# Building a nanobody interface on an HD/PDEase domain, mutation by mutation

The target is a bacterial HD/PDEase domain-containing protein.

Target sequence: MNDLEALKNLVLAPYIIKATALIAVDRKVGGNQFRHSFSTLGILLDYKFFNDSILLKASLLHDFLEDLPDADVDEIRWIDHESKQVVELVLEVTKRKDETKSQYLERVLNSGSRNALILKCADRISNLTDLHRDTHTEQKISDYLDQTEKYVIPMAQKVNKDMVIELTDLVAKRREISKMMEDDKSGEKGHRNTI

Starting nanobody, the binder: QVQLVESGGGLVQPGGSLRLSCAASGFTLSDVVSSWVRQAPGEGFEWVSSINPDGRIQDGDSAKGRFTTSRDDAKNTLYLQMSNLQPEDTGVYYCATIEWFSVRDFRVSWGQGTQVTVSS

Co-folded model of the target and the binder:
Amino acid sequence: MNDLEALKNLVLAPYIIKATALIAVDRKVGGNQFRHSFSTLGILLDYKFFNDSILLKASLLHDFLEDLPDADVDEIRWIDHESKQVVELVLEVTKRKDETKSQYLERVLNSGSRNALILKCADRISNLTDLHRDTHTEQKISDYLDQTEKYVIPMAQKVNKDMVIELTDLVAKRREISKMMEDDKSGEKGHRNTI
Amino acid sequence: QVQLVESGGGLVQPGGSLRLSCAASGFTLSDVVSSWVRQAPGEGFEWVSSINPDGRIQDGDSAKGRFTTSRDDAKNTLYLQMSNLQPEDTGVYYCATIEWFSVRDFRVSWGQGTQVTVSS
Repeated sequence: MNDLEALKNLVLAPYIIKATALIAVDRKVGGNQFRHSFSTLGILLDYKFFNDSILLKASLLHDFLEDLPDADVDEIRWIDHESKQVVELVLEVTKRKDETKSQYLERVLNSGSRNALILKCADRISNLTDLHRDTHTEQKISDYLDQTEKYVIPMAQKVNKDMVIELTDLVAKRREISKMMEDDKSGEKGHRNTI
Repeated sequence: QVQLVESGGGLVQPGGSLRLSCAASGFTLSDVVSSWVRQAPGEGFEWVSSINPDGRIQDGDSAKGRFTTSRDDAKNTLYLQMSNLQPEDTGVYYCATIEWFSVRDFRVSWGQGTQVTVSS
């Protein structure tokens, strides 16, 4: 089993340990950012990126610099022989303070490396999977789905057609759920009258 | 039954040395990646070092030049030889392992830790 052999020799512990700082960072959907980092890693494994050690390592730290404002790049730059490449990838998928969310997503789409595109797609799949538990407003959720269609699905189109399918399905399903919640709030008003 | 048991911690003066042990049972250490991690009071976890099944070692910043990681396959035991200890090395030291059963199924194991205190 060549894929399993690659994983058995992959040293993830240093990246897992750095990511434990994210346990204290709560998520609106429940859980924490450390759990999300593992979900992102799991999605990459489901898409069979077993041999891309830079990508797998970066998935564990992709929110590290964004969510921990006191974190220093040097905390993750010197972990191992790959960590400089891991840092470069993490920086590609970290929103900069002077960027709007749209500017950030445009930069990743237009200028991101192949691995940055893949990682952002996996990150978005993780967030969309849990979106039904999100406590944000309906408008913020709708904006998130719009951003996914405008920026993240085009990222997937460049790198992985199965991610295009999954992102498209997740967006469609989440819009159906939002519509059902809207109809429930409306109650018996405005339900159909058909023959 | 999987178990990791750390030992060898204690009180030591600055500049001193300690050797930590992590005895594993229920699985073979040479089949997994094994790591030393530590946690100072009120702080997050810090990775110290790892050793691969093939014996390759990777050291974190805290370990470089001062700590040596090794594994005794006959005793199924992981070691951390620490030298030139300083007060900032104070904390609880854990061994941790990742064991892969398939490309989607793994087990992370963690010991109870051993206290290292560096104080004059």

The structures and the changes in binding described here are what a computational model predicts, not what anyone has observed.

## CDR3 and CDR2: positions 98, 100, 102 and 52

The first mutant carries I98Y. Ile98 sits in CDR3 of the binder, counting straight along the chain as for every residue here. The model has no trustworthy placement for the starting nanobody on the target, so what Ile98 touches is unknown. When I98Y is introduced into the baseline, predicted binding to the target is weakened. Tyr98 has no reliable placement either. Tyrosine is larger than isoleucine and brings a hydroxyl group, but without dependable contacts the cause stays open. The baseline remains the starting design.

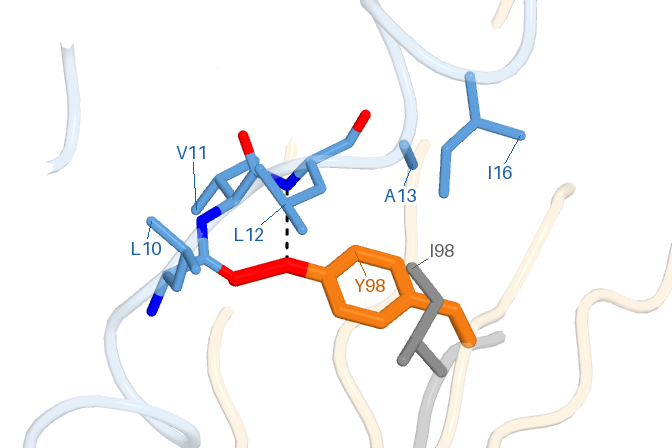
Close-up of I98Y, with the old side chain in gray, the new one in orange and target residues, including Leu10, Val11 and Ala13, in blue. These views use one predicted model apiece and draw its polar contacts as dashes; the text counts only contacts that most of the models share.

The next mutant combines N52Y/W100H. Asn52 is a small polar residue in CDR2, and Trp100 is a large aromatic one in CDR3. Their partners on the target, if any, cannot be read from the uncertain starting pose. For the N52Y/W100H variant, binding to the target probably deteriorates. The new tyrosine and histidine are no better placed than the residues they replace. Because the two mutations arrive together, the predicted loss cannot be assigned to either one, and the baseline does not change.

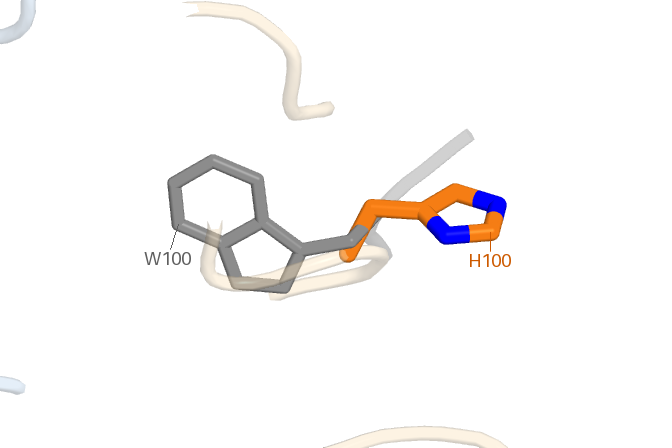
Close-up of W100H, with the old binder laid onto the new pose; no target residue is close enough to be drawn.

The I98T/S102R mutant returns to position 98 and also alters Ser102, further along CDR3. Threonine is smaller and more polar than isoleucine, while arginine adds length and a positive charge where serine has neither. The old residues still have no contacts that can be trusted. If I98T/S102R is applied to the binder, binding is predicted to go down. Neither new side chain gains a dependable position. Both replacements tried at position 98 accompany a predicted loss, which hints that isoleucine suits it, though here S102R may be responsible instead. The starting design is still the baseline.

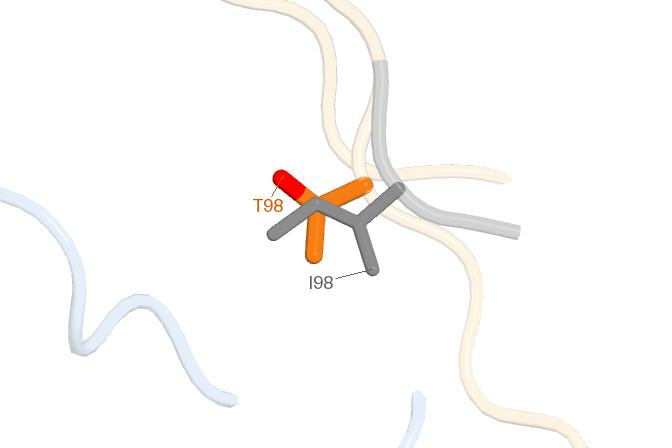
Close-up of I98T, with the old binder laid onto the new pose; no target residue is close enough to be drawn.

## The CDR2 surface and the tip of CDR1: positions 52, 58 and 31

The next mutant carries N52L alone. It replaces the polar amide of Asn52 with a branched hydrocarbon side chain of similar size, again from a baseline whose contacts are unclear. When N52L is introduced into the baseline, predicted binding to the target is improved. The model now places this part of the binder with confidence, and Leu52 rests against the target's Val11. A likely reason is that two nonpolar side chains shield each other from water, which asparagine does less well. N52L is carried forward into the new baseline.

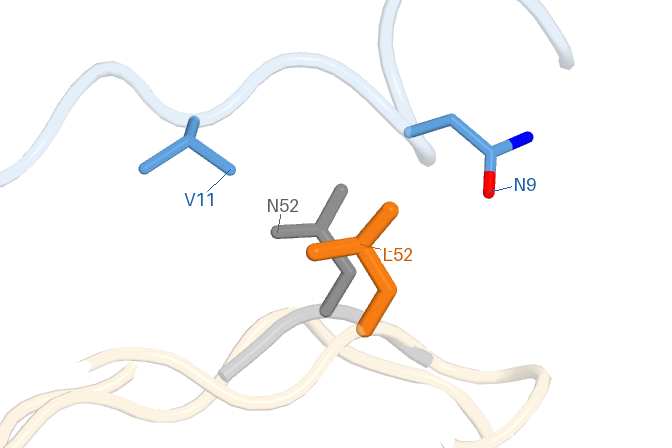
Close-up of N52L, with the target's Asn9 and Val11 drawn.

The Q58Y mutant changes another CDR2 residue. In the baseline, Gln58 also lies against the target's Val11, so it shares that surface with Leu52. Tyrosine swaps a flexible, polar side chain for a bulky aromatic one. For the Q58Y variant, binding to the target probably deteriorates. The placement of Tyr58 can no longer be trusted, so the contact with Val11 is not reliably kept. The larger ring may fit poorly beside Val11, but the uncertain pose does not show how. Gln58 stays in the baseline.

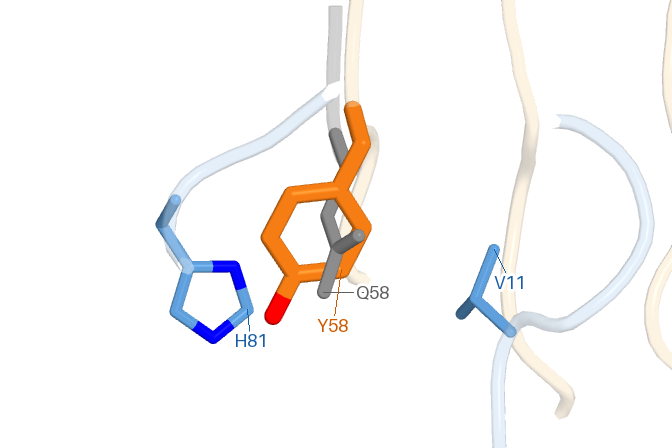
Close-up of Q58Y, with the target's Val11 and His81 drawn.

D31S moves to CDR1. Asp31 carries a negative charge but has no lasting contact with the target in the baseline; serine is smaller and uncharged. If D31S is applied to the binder, binding is predicted to stay flat. Ser31 makes no lasting contact either, which fits a position that contributes little directly. Elsewhere, the binder's Trp47 comes to rest on the target's Asp80, without any predicted overall benefit. The baseline keeps Asp31.

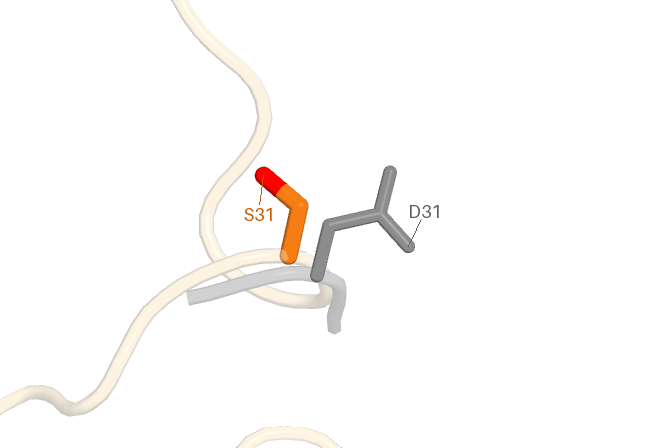
Close-up of D31S; no target residue is close enough to be drawn.

The Q58I mutant tests position 58 again, from the same baseline. Gln58 still lies against Val11, and isoleucine offers a nonpolar side chain without tyrosine's ring. When Q58I is introduced into the baseline, predicted binding to the target is weakened. As with tyrosine, the new residue has no dependable placement. Isoleucine is nonpolar like Val11, so greasiness alone does not seem to be what this position needs. Glutamine's flexible, polar side chain may be better suited to it. The baseline remains the starting design plus N52L.

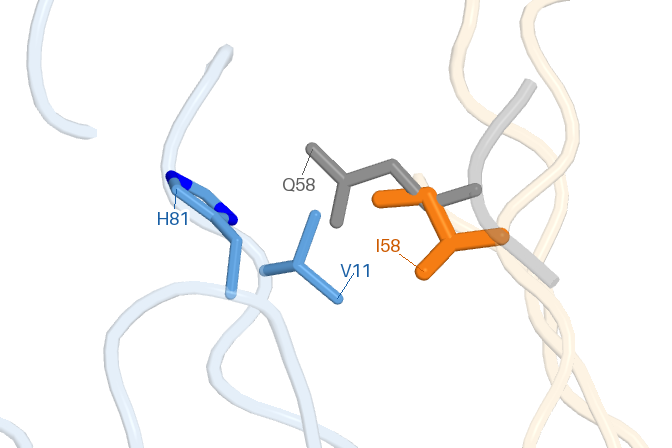
Close-up of Q58I, with the target's Val11 and His81 drawn.

## CDR1 and the far side of CDR3: positions 31 and 104, then back to CDR2

The D31S/R104Y mutant pairs the CDR1 change seen above with a new one in CDR3. Asp31 has no lasting contact, whereas Arg104 forms a salt bridge with the target's Asp46. The mutation to tyrosine therefore gives up a pairing of opposite charges. For the D31S/R104Y variant, binding to the target probably improves. Tyr104 rests on the target's Phe50, while the binder's Trp100 loses its contact with Leu45. Since D31S alone leaves predicted binding flat, R104Y is the likelier source of the gain, perhaps because contact between aromatic rings repays more than the exposed salt bridge did. R104Y is not tested alone, so some doubt remains. Both mutations join N52L in the new baseline.

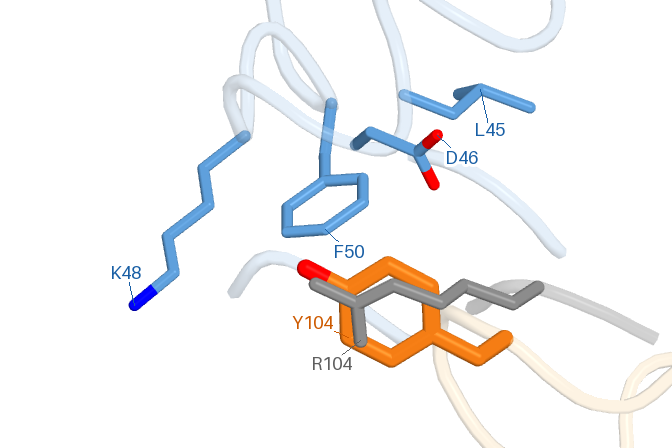
Close-up of R104Y, with the target's Leu45, Asp46, Lys48 and Phe50 drawn.

The L52K/Y104R mutant places a positive charge at each of two positions. In the baseline, Leu52 lies against Val11 and Tyr104 against Phe50. Lysine keeps a long carbon chain but ends in a charge; arginine restores the original residue at 104. If L52K/Y104R is applied to the binder, binding is predicted to go down. Lys52 still reaches Val11, and the binder's Ser50 now touches it too, but Arg104 comes only marginally near Asp46 and does not rebuild its salt bridge. The loss of tyrosine's contact with Phe50 is one plausible contributor. The cost of burying lysine's charge near Val11 is another, and the pair cannot be separated. The baseline keeps Leu52 and Tyr104.

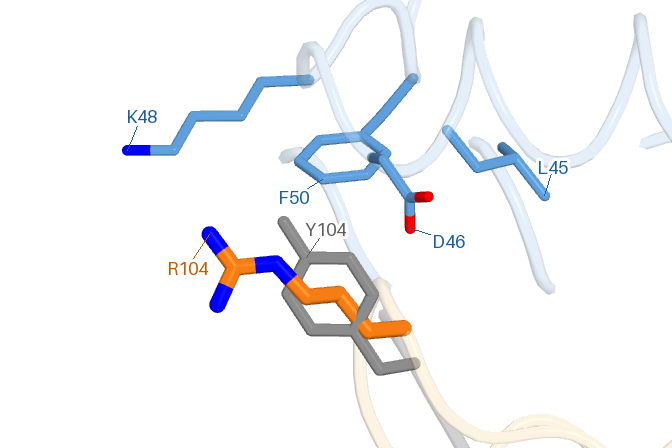
Close-up of Y104R, with the target's Leu45, Asp46, Lys48 and Phe50 drawn.

Q58Y now returns in the newer baseline, which holds D31S, N52L and R104Y. Gln58 still rests on Val11, so the local starting point resembles the earlier one. When Q58Y is introduced into this baseline, predicted binding to the target is weakened by a large margin. Again, Tyr58 cannot be placed with confidence. The repeated loss supports the idea that a bulky ring suits this spot poorly, although the contacts do not explain why the drop is larger this time. Gln58 stays.

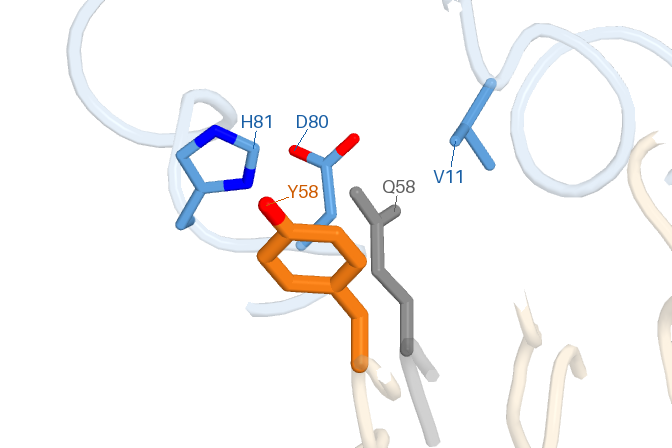
Close-up of Q58Y in the newer baseline, with the target's Val11, Asp80 and His81 drawn.

## The center of the binding surface: positions 35 and 100

The S35D mutant changes a small CDR1 residue that only grazes the target's Ala13. Aspartate is somewhat larger than serine and carries a negative charge. For the S35D variant, binding to the target probably improves. Asp35 settles firmly against Ala13, and the binder's Ser50 now rests on Val11. The extra size may help Asp35 fill space beside the small alanine. What its charge contributes is not apparent from these contacts. S35D is carried forward, so the baseline now holds D31S, S35D, N52L and R104Y.

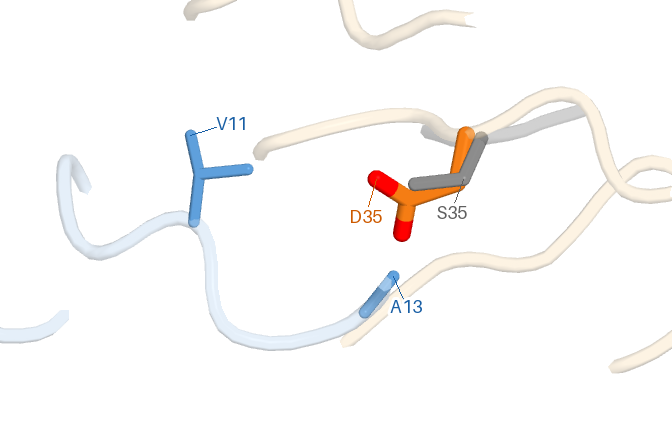
Close-up of S35D, with the target's Val11 and Ala13 drawn.

W100T replaces the large aromatic residue in CDR3 with a small polar one. In the baseline, the side chain of Trp100 hydrogen-bonds to the backbone of the target's Leu7, and it also lies across Leu7 and Lys8. If W100T is applied to the binder, binding is predicted to go down sharply. Thr100 keeps contact with Lys8 but loses both the hydrogen bond and the contact with Leu7. Nearby, the binder's Val103 also loses its contact with Leu4. Threonine is probably too small to replace the broad surface that tryptophan covers. Trp100 remains in the baseline.

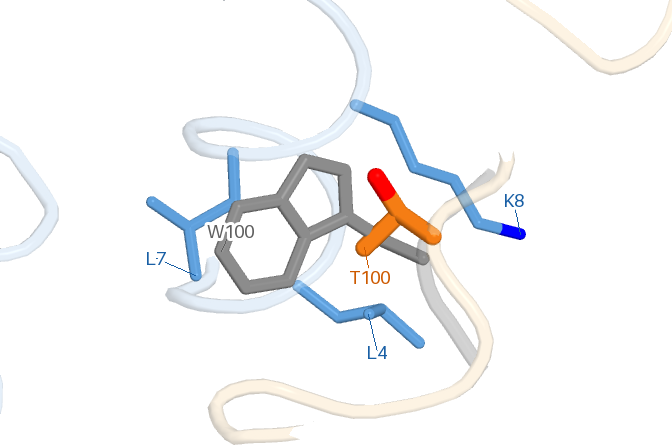
Close-up of W100T, with the target's Leu4, Leu7 and Lys8 drawn.

## The outer part of CDR2: positions 56 and 57

The R56T mutant shortens a long, positively charged residue to a small, neutral one. Arg56 has only a glancing contact with the target's Asn9. When R56T is introduced into the baseline, predicted binding to the target is left essentially unchanged. Thr56 has no lasting contact, and little was there to lose, which plausibly explains the flat result. The baseline keeps Arg56.

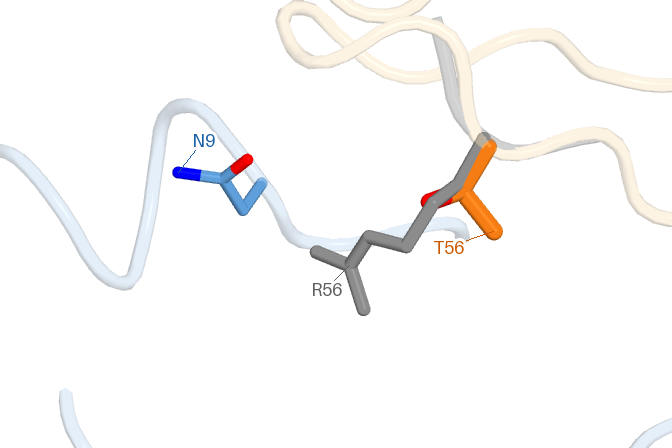
Close-up of R56T, with the target's Asn9 drawn.

Next to it, the I57T mutant exchanges a nonpolar side chain for a more polar one. Ile57 has no lasting contact with the target. For the I57T variant, predicted binding to the target persists unchanged. Thr57 does not touch the target in any lasting way either, so the swap probably takes place outside the working interface. Ile57 stays in the baseline.

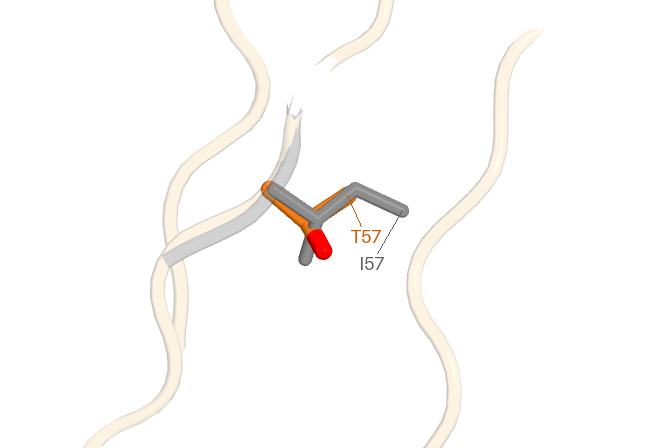
Close-up of I57T; no target residue is close enough to be drawn.

## CDR1, CDR3 and the floor of CDR2: positions 35, 104 and 50

The D35E/Y104E mutant alters two positions at once. Asp35 rests on Ala13, while Tyr104, in this baseline's pose, only brushes the target's Lys48. Glutamate lengthens the acidic side chain at 35 and puts a negative charge in place of the aromatic ring at 104. If D35E/Y104E is applied to the binder, binding is predicted to go down by a large margin. Glu35 still touches Ala13, but Ser50 loses Val11, and Glu104 makes no lasting contact, even with the oppositely charged Lys48 nearby. The longer side chain at 35 may disturb its crowded surroundings, yet losing tyrosine at 104 could matter as much. The baseline keeps both residues.

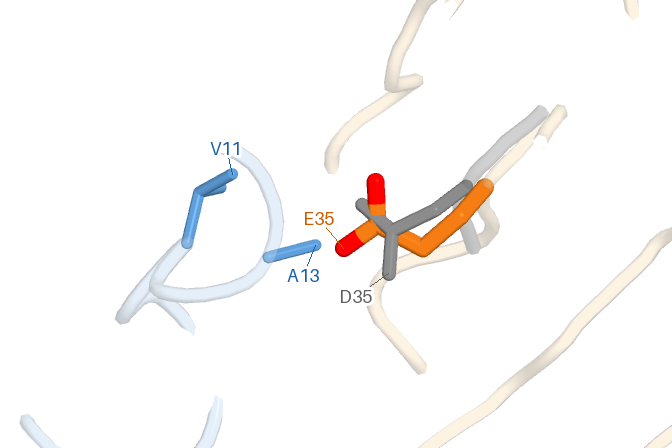
Close-up of D35E, with the target's Val11 and Ala13 drawn.

The S50W mutant puts the largest natural side chain in place of one of the smallest. Ser50, in CDR2, rests on Val11 in the baseline. When S50W is introduced into the baseline, predicted binding to the target is weakened by a large margin. Trp50 has no trustworthy placement, so the contact with Val11 cannot be counted on. Tryptophan is probably too bulky for a site where serine already fits closely. Ser50 stays.

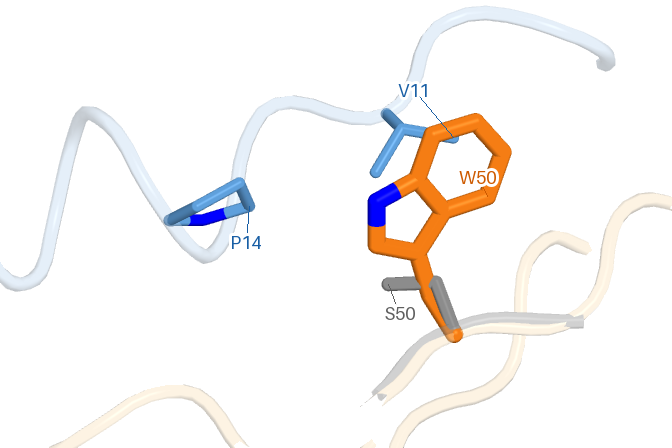
Close-up of S50W, with the variant laid onto the earlier design's pose and the target's Val11 and Pro14 drawn.

## The best design as a whole

The best design overall carries D31S, S35D, N52L and R104Y. It is predicted to bind far better than the starting nanobody, and the model places its interface with confidence.

Best design: QVQLVESGGGLVQPGGSLRLSCAASGFTLSSVVSDWVRQAPGEGFEWVSSILPDGRIQDGDSAKGRFTTSRDDAKNTLYLQMSNLQPEDTGVYYCATIEWFSVYDFRVSWGQGTQVTVSS

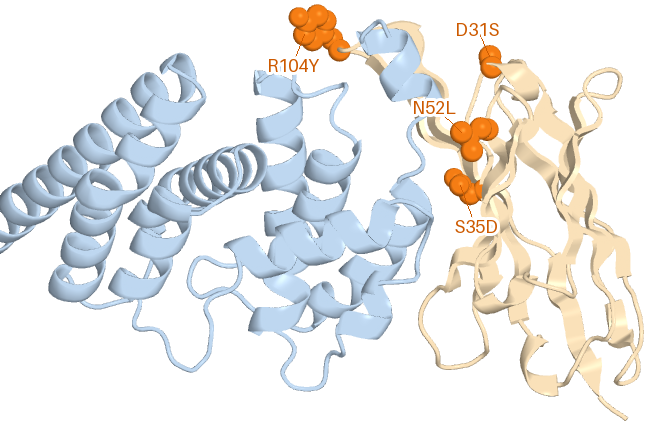
The whole final complex, with the target in pale blue, the binder in pale orange and the side chains that differ from the start as orange spheres.

## What this target wants from a binder

The predictions favor a largely nonpolar surface centered on the target's Val11, where the binder's Val33, Ser50, Leu52 and Gln58 meet. Position 52 favors leucine: asparagine is predicted to be weaker, and the tyrosine and lysine variants also fall short, though each came with a second mutation. Position 50 favors a small residue over tryptophan. Position 58 favors glutamine over both tyrosine and isoleucine, so adding greasy bulk near Val11 is not a reliable shortcut.

Beside this center, position 35 favors aspartate over serine against Ala13. Glutamate looks less promising, but it was tried only alongside Y104E. Trp47 covers Ala13 and Pro14, while Val37 and Phe45 reach Ile17. On the CDR3 side, a large aromatic residue at position 100 appears especially valuable, as Trp100 both hydrogen-bonds to Leu7 and covers Leu7 and Lys8. Val103 adds contacts with Asp3, Leu4, Leu7 and Phe50. Of these supporting residues, Val33, Val37, Phe45, Trp47 and Val103 were never varied, so their importance is inferred from contacts alone.

Position 104 appears to favor tyrosine over arginine or glutamate, but every change there came with another mutation, and its contact in the final pose is slight. Positions 31, 56 and 57 tolerate the single substitutions tried, which makes them less promising places to seek affinity. The predictions advise against shrinking Trp100, crowding position 50 and trading good nonpolar contacts for charge without a secure partner.